User: The target is a cupin type-2 domain-containing protein from the Terrabacteria group.

Target sequence: MMSDERNEAEPIELGYIEDLGDMISVQEGSTVSRTVMQKAGGNVVLFSFDTGEELSEHTAAMPVFVQTLKGRLKVTGNGRTVELVPGGLAYFPTRIPHAIYAEEPSVMMLTMVTPARDNIGD

Starting minibinder: GIEKLADDVFVYRSDEPSALEIVEKSEDEEFIYYIVRLAGVLYRVPVPKSSKQDEKILLFYLNLEGVRIPQ

Structure prediction before any mutation:
């Protein structure tokens, strides 16, 4: 255990973000994307959408989990539409087309599940 | 259009021209591969053929799957 807080060169094994809401902001007339974590087993990307911004129908190469951190997103996929607000979770398997529309200024967290890379030096 | 704000931050701004230049485009059975230049950096971006091929979708895959390549 590293008990000396002065040692800032420690290995990055724990990924930690204290407040995701501070890492992205909604910009007028814009869609913003920011990759906030890339680790073995998963990547986390934040999107922000001004009202009326959308991400048209697309598929993902990897399974993804989608959460709304702020605001309200209309998420459409596989013939179904849901309202995704803070506290909700959506899951998209690969090859299922889906689209996202922001009903108000919103922040979306996308967690992409990737194969774990757990033995680099072997 | 698309603008790069930082190494891992991209934005699409309505009513503005894109700062992204598509330099090259190739494909296989499942993907279209774009080579794009943005803020002086080249990226290779695989986009599934099953996805729509519009500029915001390109931003989505640039952020998720884009790989910086040497010029």

Reply: Every structure and outcome here is predicted, and none is measured.

User: Binder Glu65, in the first helix, only grazes target Ala61 and Met112. Does Glu65→Ala bring stronger predicted binding than the starting design has?

Reply: No, predicted binding is about the same, so the start remains the running best. Ala65 has no lasting target contact. Elsewhere, binder Glu30 gains a salt bridge with target Arg95, while binder Ser14 loses its hydrogen bonds to target Gly29. The glutamate at 65 probably contributes little.

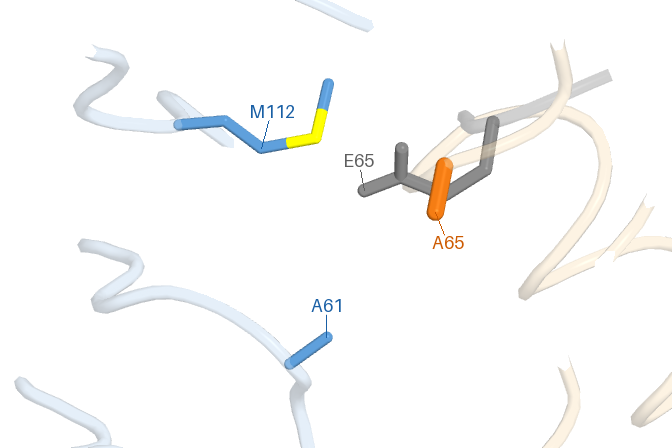
Binder Glu65→Ala beside target Ala61 and Met112, with the old side chain in gray, the new one in orange and target residues in blue. Each close-up shows one of several predicted models, with close polar atoms joined by dashes; the text counts only contacts that most of the models share.

User: In the same helix, binder Asn63 rests against target Ser33 and hydrogen-bonds to target Thr35. How would Asn63→Ser change the interaction?

Reply: It is predicted to strengthen it, and this variant becomes the running best. Ser63 hydrogen-bonds to target Ser33 and lets go of Thr35, while binder Lys56 loses its hydrogen bond to target Thr31. A shorter polar side chain may let the helix sit more comfortably against this target strand.

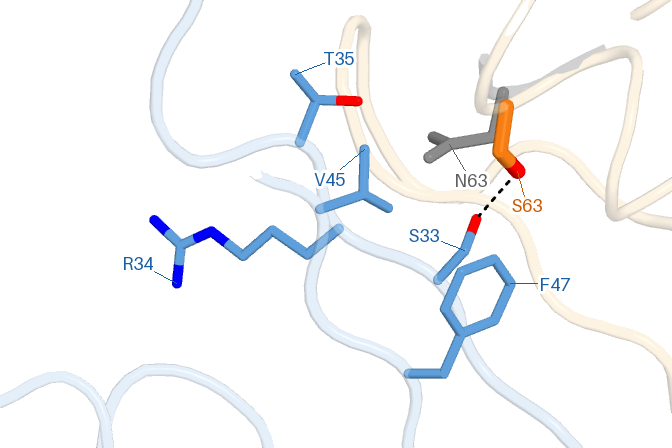
Binder Asn63→Ser with target Ser33, Thr35, Val45 and Phe47.

User: Binder Ser51, in a loop, lies against target His58 and hydrogen-bonds to the backbone of target Thr59. Can I make Ser51→Leu without losing predicted binding?

Reply: Yes, binding is expected to hold steady, though the running best keeps serine. Leu51 still touches target His58 but has no hydroxyl to offer. Neighboring binder loop residues lose hydrogen bonds to target Ser56, Glu57 and Thr59, while binder Tyr61 gains one to Thr59. This polar network seems able to rearrange at little cost.

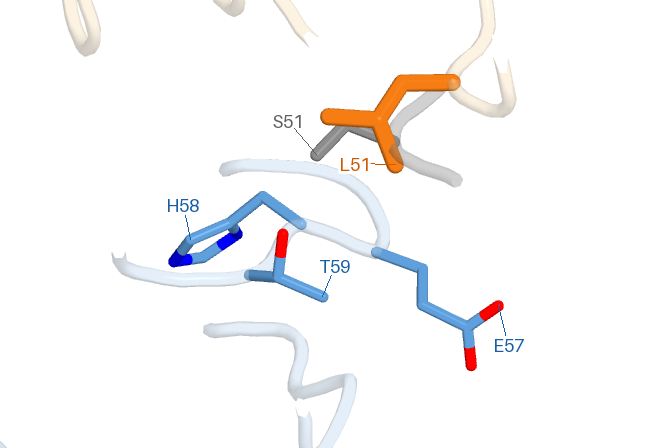
Binder Ser51→Leu with target Glu57, His58 and Thr59.

User: Binder Phe60 reaches from the helix to target Phe47, Leu55, His58 and Leu110. Would Phe60→Tyr give me a better binder?

Reply: No, the prediction is an equivalent binder, so Phe60 stays. Tyr60 meets the same target residues, which suggests that this largely hydrophobic patch accommodates the added hydroxyl without rewarding it.

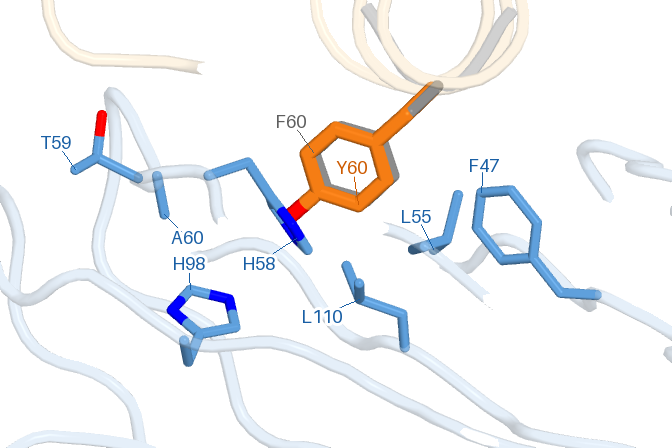
Binder Phe60→Tyr among target Phe47, Leu55, His58 and Leu110.

User: Does Phe60→Val, which removes the binder's ring from that same patch, bring stronger predicted binding than the running best?

Reply: No, modelled binding roughly matches it, and Phe60 is again retained. Val60 touches target Phe47 and Leu55 but falls short of His58 and Leu110. Hydrophobic contact with Phe47 and Leu55, common to phenylalanine, tyrosine and valine, may be enough here.

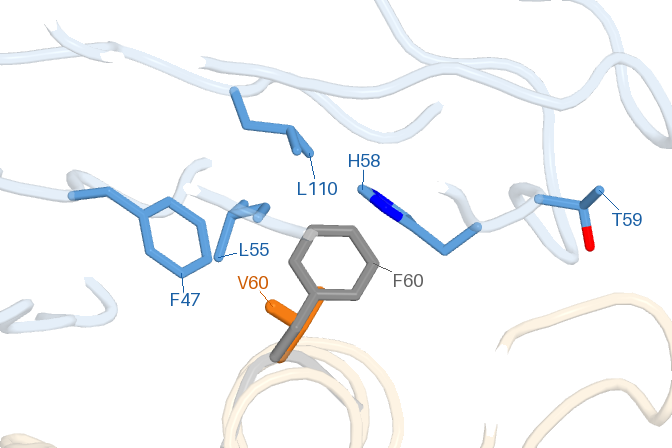
Binder Phe60→Val among target Phe47, Leu55, His58 and Leu110.

User: Binder Leu59, also in the helix, leans on target Thr31. How would Leu59→Pro change the interaction?

Reply: It would weaken it greatly, according to the prediction, and is not kept. Pro59 makes no stable target contact. Binder Ile57 loses touch with target His58 and binder Phe60 with target Leu110, although binder Lys56 regains its hydrogen bond to target Thr31. Proline lacks the backbone amide hydrogen that a helix relies on, so it probably distorts this stretch and displaces its neighbors.

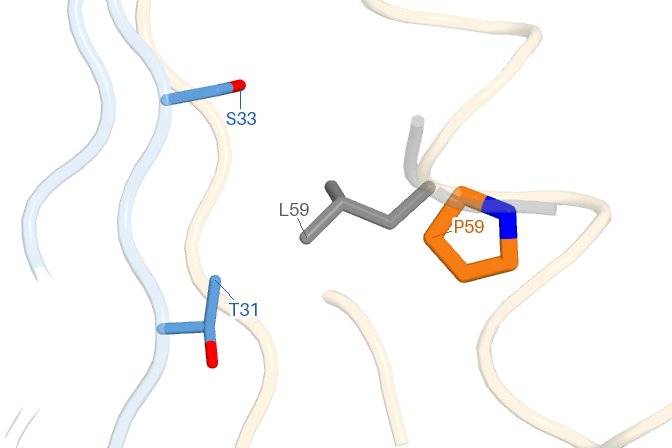
Binder Leu59→Pro with target Thr31 and Ser33.

User: Tyr12, in the binder's second strand, pairs backbone to backbone with target Thr31. Can I make Tyr12→Phe without losing predicted binding?

Reply: Yes, computed binding stays level, and the running best is unchanged. Phe12 forms the same backbone hydrogen bond, so the tyrosine hydroxyl appears dispensable.

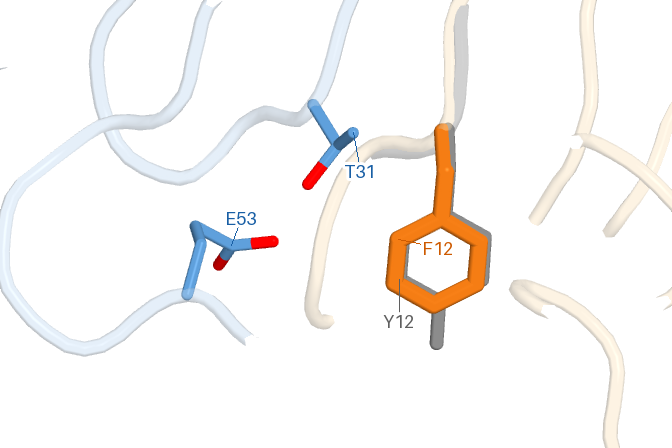
Binder Tyr12→Phe with target Thr31 and Glu53.

User: Back in the helix, binder Ser63 hydrogen-bonds to target Ser33. Would Ser63→Met give me a better binder than I have now?

Reply: No, it is predicted to be a worse binder, so Ser63 stays. Met63 lies against target Ser33, Arg34 and Val45, but the hydrogen bond is gone. Contacts gained elsewhere, from binder Lys56 to target Thr31 and binder Glu65 to target Ala61, do not compensate. With serine ahead of both asparagine and methionine, this site seems to prefer something small and polar.

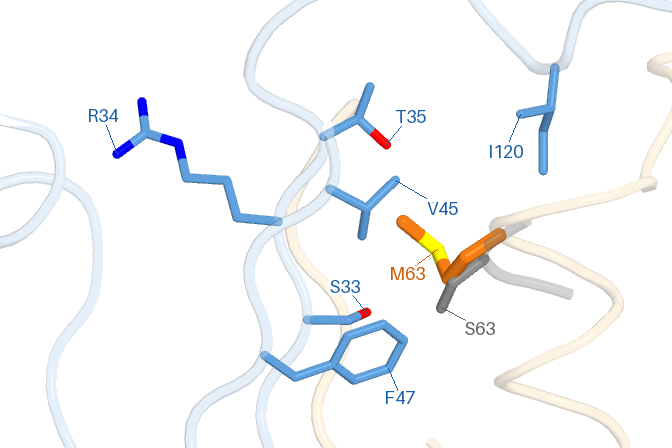
Binder Ser63→Met with target Ser33, Arg34, Thr35 and Val45.

User: Binder Val9, in the second strand, sits against target Arg34. Does Val9→Ile bring stronger predicted binding?

Reply: No, it is predicted to match the running best, which keeps valine. Ile9 also sits against target Arg34. Both side chains are β-branched and suit a strand, and the extra carbon apparently adds little.

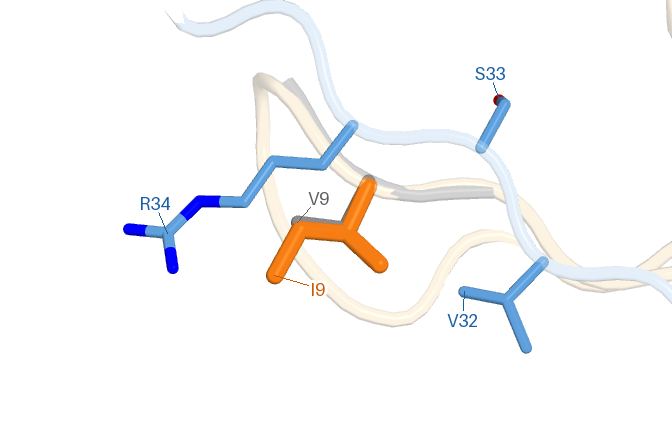
Binder Val9→Ile with target Val32, Ser33 and Arg34.

User: Binder Ile57, in the helix, touches target His58. How would Ile57→Phe change the interaction?

Reply: It likely wouldn't change its predicted strength, so Ile57 remains. The ring lies along target Leu55, Ser56 and Glu57 instead. Binder Lys56 gains a hydrogen bond to target Thr31, but binder Lys52 and Asp54 lose theirs to target Glu57 and Ser56, and binder Leu64 parts from target Val45. The gains and losses may cancel.

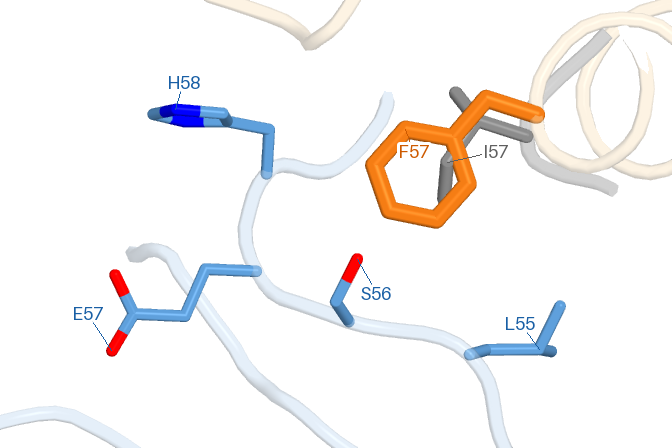
Binder Ile57→Phe with target Leu55, Ser56, Glu57 and His58.

User: In the running best, binder Glu65 brushes target Ala61, Met62 and Met112. Can I make Glu65→Asp without losing predicted binding?

Reply: Yes, binding is expected to hold, but the mutation is not carried forward. Asp65 keeps the charge and only skims target Ala61 and Met112. As with alanine, the result suggests a peripheral helix position.

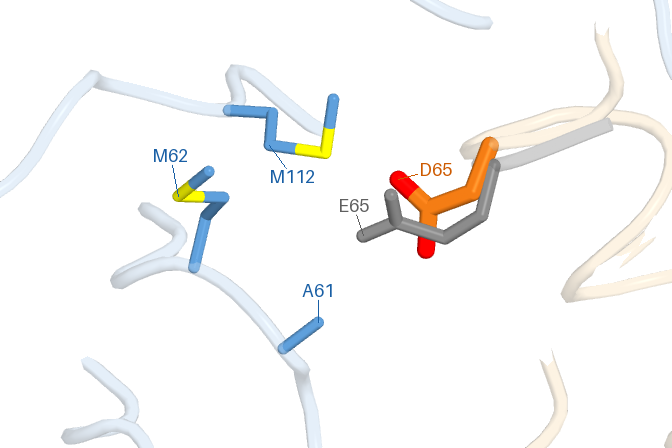
Binder Glu65→Asp with target Ala61, Met62 and Met112.

User: Binder Val9 rests against the positively charged target Arg34. Would Val9→Asp give me a better binder?

Reply: No, the prediction is a worse binder, and Val9 stays. Aspartate keeps the contact and adds a salt bridge with target Arg34, but binder Asp8 loses its backbone hydrogen bond with target Thr35. Aspartate favors strands much less than valine or isoleucine does, so loosened strand pairing may outweigh the charge attraction.

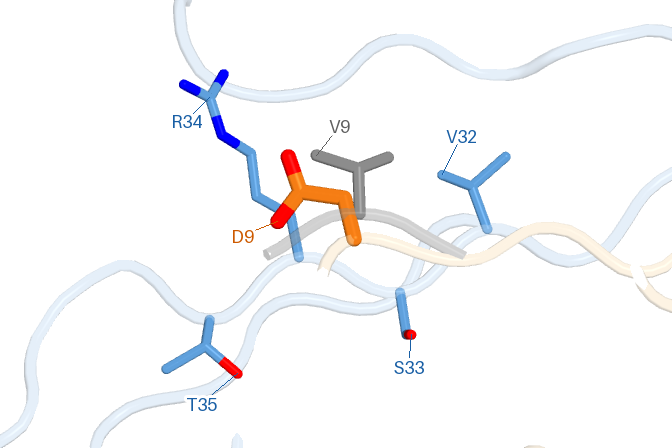
Binder Val9→Asp with target Val32, Ser33, Arg34 and Thr35.

User: Next along the strand, binder Phe10 shares a backbone hydrogen bond with target Ser33. Does Phe10→Lys bring stronger predicted binding than the running best?

Reply: No, predicted binding is far weaker, and Phe10 is retained. The variant cannot be placed reliably on the target, so its contacts offer no explanation. Lysine could in principle make the same backbone bond. Perhaps the phenylalanine ring supports the binder's own fold in a way that a flexible, charged side chain cannot.

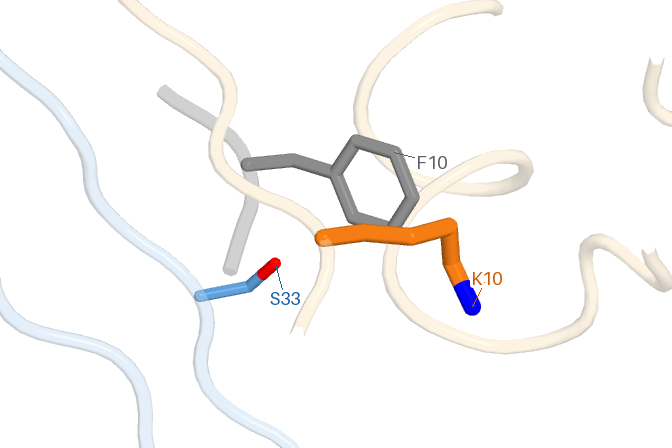
Binder Phe10→Lys, laid onto the earlier design's pose, with target Ser33.

User: Binder Leu64, in the helix, nestles against target Val45, Phe47, Leu110 and Met112. How would Leu64→Thr change the interaction?

Reply: It is predicted to strengthen it, and Thr64 joins Ser63 in the running best. Threonine keeps contact with target Phe47 and Met112 while giving up Val45 and Leu110. The contacts alone don't explain the gain, though a smaller side chain may let the helix settle more easily against the target's sheet.

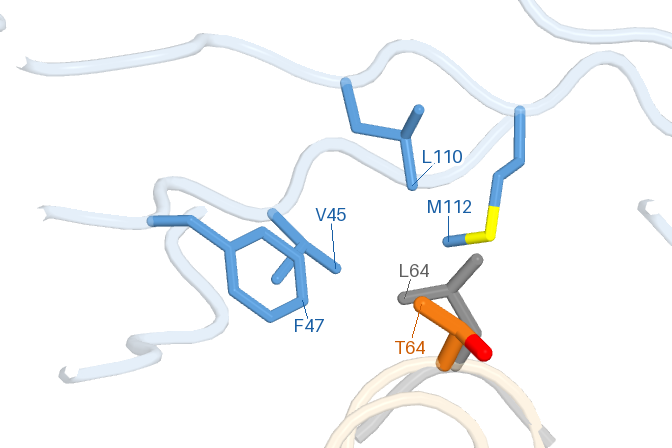
Binder Leu64→Thr with target Val45, Phe47, Leu110 and Met112.

User: Binder Asp8, in the loop before the pairing strand, now has a salt bridge with target Arg34 and a backbone hydrogen bond with target Thr35. Can I make Asp8→Asn without losing predicted binding?

Reply: Yes, modelled binding holds steady, and the running best keeps Asp8. Asn8 loses the salt bridge, preserves the backbone pairing and adds a hydrogen bond to the backbone of target Thr35. Either that compensates, or the salt bridge matters little.

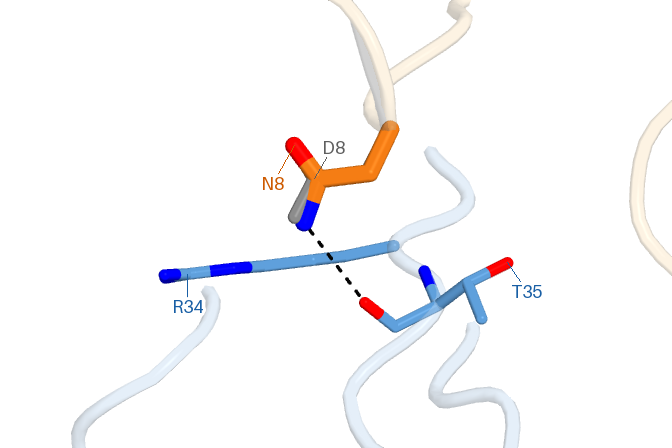
Binder Asp8→Asn with target Arg34 and Thr35.

User: Would Asp8→Gly, which removes that binder side chain and its reach to target Arg34 altogether, give me a better binder?

Reply: No, an equivalent one is predicted, so Asp8 stays. Gly8 retains just the backbone bond with target Thr35. Since aspartate, asparagine and glycine fare alike, the backbone probably matters more here than the side chain.

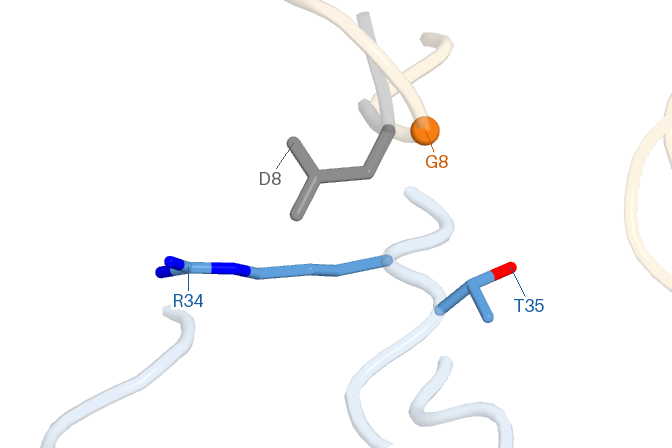
Binder Asp8→Gly with target Arg34 and Thr35.

User: Binder Leu59 still leans from the helix onto target Thr31. Does Leu59→Phe bring stronger predicted binding than the running best?

Reply: Yes, stronger binding is predicted, and Phe59 is carried forward. The ring spreads across target Thr31, Val32, Ser33 and Phe47. Hydrogen bonds also form from binder Ser51 to target Thr59 and from binder Lys56 to target Thr31, while binder Lys52 loses contact with target Ser56 and Glu57. Phenylalanine probably covers surface that leucine leaves open and, unlike proline, preserves the helix.

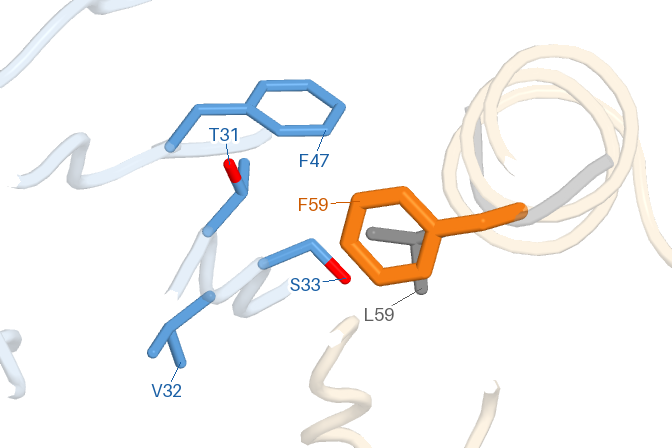
Binder Leu59→Phe with target Thr31, Val32, Ser33 and Phe47.

User: Binder Glu30, in a loop, forms a salt bridge with target Arg95. How would Glu30→Asp change the interaction?

Reply: Its predicted strength likely wouldn't change, so Glu30 remains. The shorter Asp30 has no persistent target contact. Meanwhile, binder Ser14 gains hydrogen bonds to target Gly29 and Glu53, and binder Lys52 touches target Glu57 again. The salt bridge may be worth little, or these contacts may offset its loss.

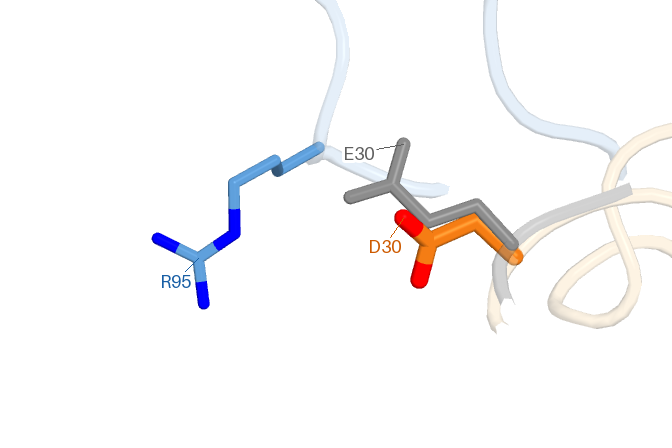
Binder Glu30→Asp with target Arg95.

User: Binder Val9 still sits against target Arg34. With Phe59 and Thr64 now in the binder, can I make Val9→Ile without losing predicted binding?

Reply: Yes, binding is again expected to hold steady, and valine is kept. Ile9 makes the same contact with target Arg34, so the helix mutations do not seem to alter what this strand position accepts.

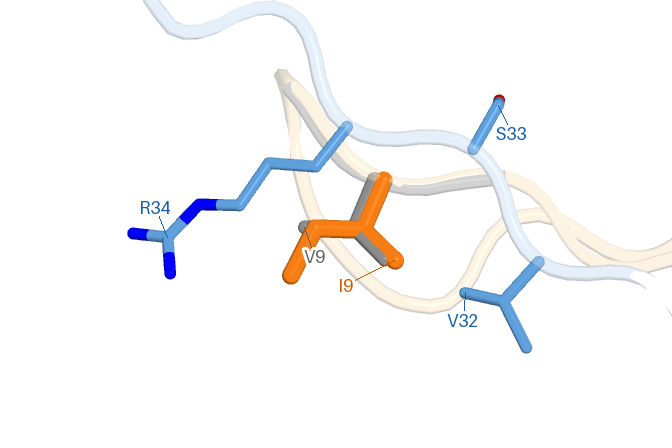
Binder Val9→Ile beside target Val32, Ser33 and Arg34.

User: Which design is best overall?

Reply: It is the variant combining Leu59→Phe, Asn63→Ser and Leu64→Thr. Its predicted binding is far better than that of the start, and its interface is modelled with confidence.

Final sequence: GIEKLADDVFVYRSDEPSALEIVEKSEDEEFIYYIVRLAGVLYRVPVPKSSKQDEKILFFYLSTEGVRIPQ

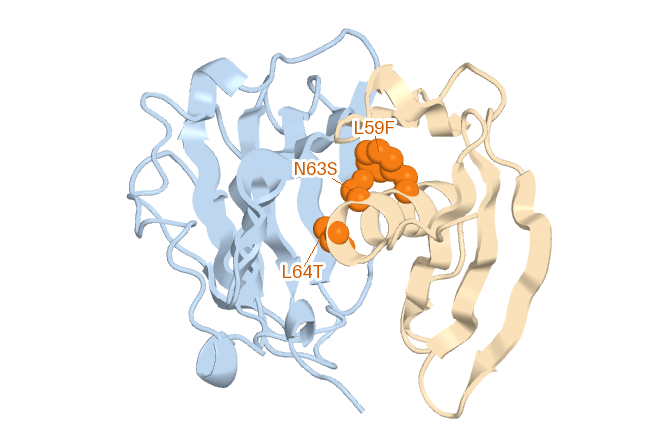
The whole final complex, with the target in pale blue, the binder in pale orange and the side chains that differ from the start as orange spheres.

User: What does this target want from a binder?

Reply: The predictions favor a binder strand paired with the target's strand from Thr31 to Thr35, through the backbones of binder positions 8, 10 and 12. Valine or isoleucine suits binder position 9, against target Arg34, and phenylalanine is worth keeping at 10, although lysine is the only alternative examined.

They also favor a helix laid across the surface around target Phe47, with side chains sized to each spot. On the binder, that means a broad aromatic ring at 59, a small serine at 63 to hydrogen-bond with target Ser33, and threonine in preference to leucine at 64. Binder position 60 meets target Phe47 and Leu55 and accepts phenylalanine, tyrosine or valine. Binder positions 8, 12, 30, 51, 57 and 65 tolerate the mutations tried without gaining from them.

The predictions argue against giving the binder proline at 59, lysine at 10, aspartate at 9 or methionine at 63. An added salt bridge or wider contact does not ensure better predicted binding, which seems to depend more on an intact pairing strand and a well-seated helix.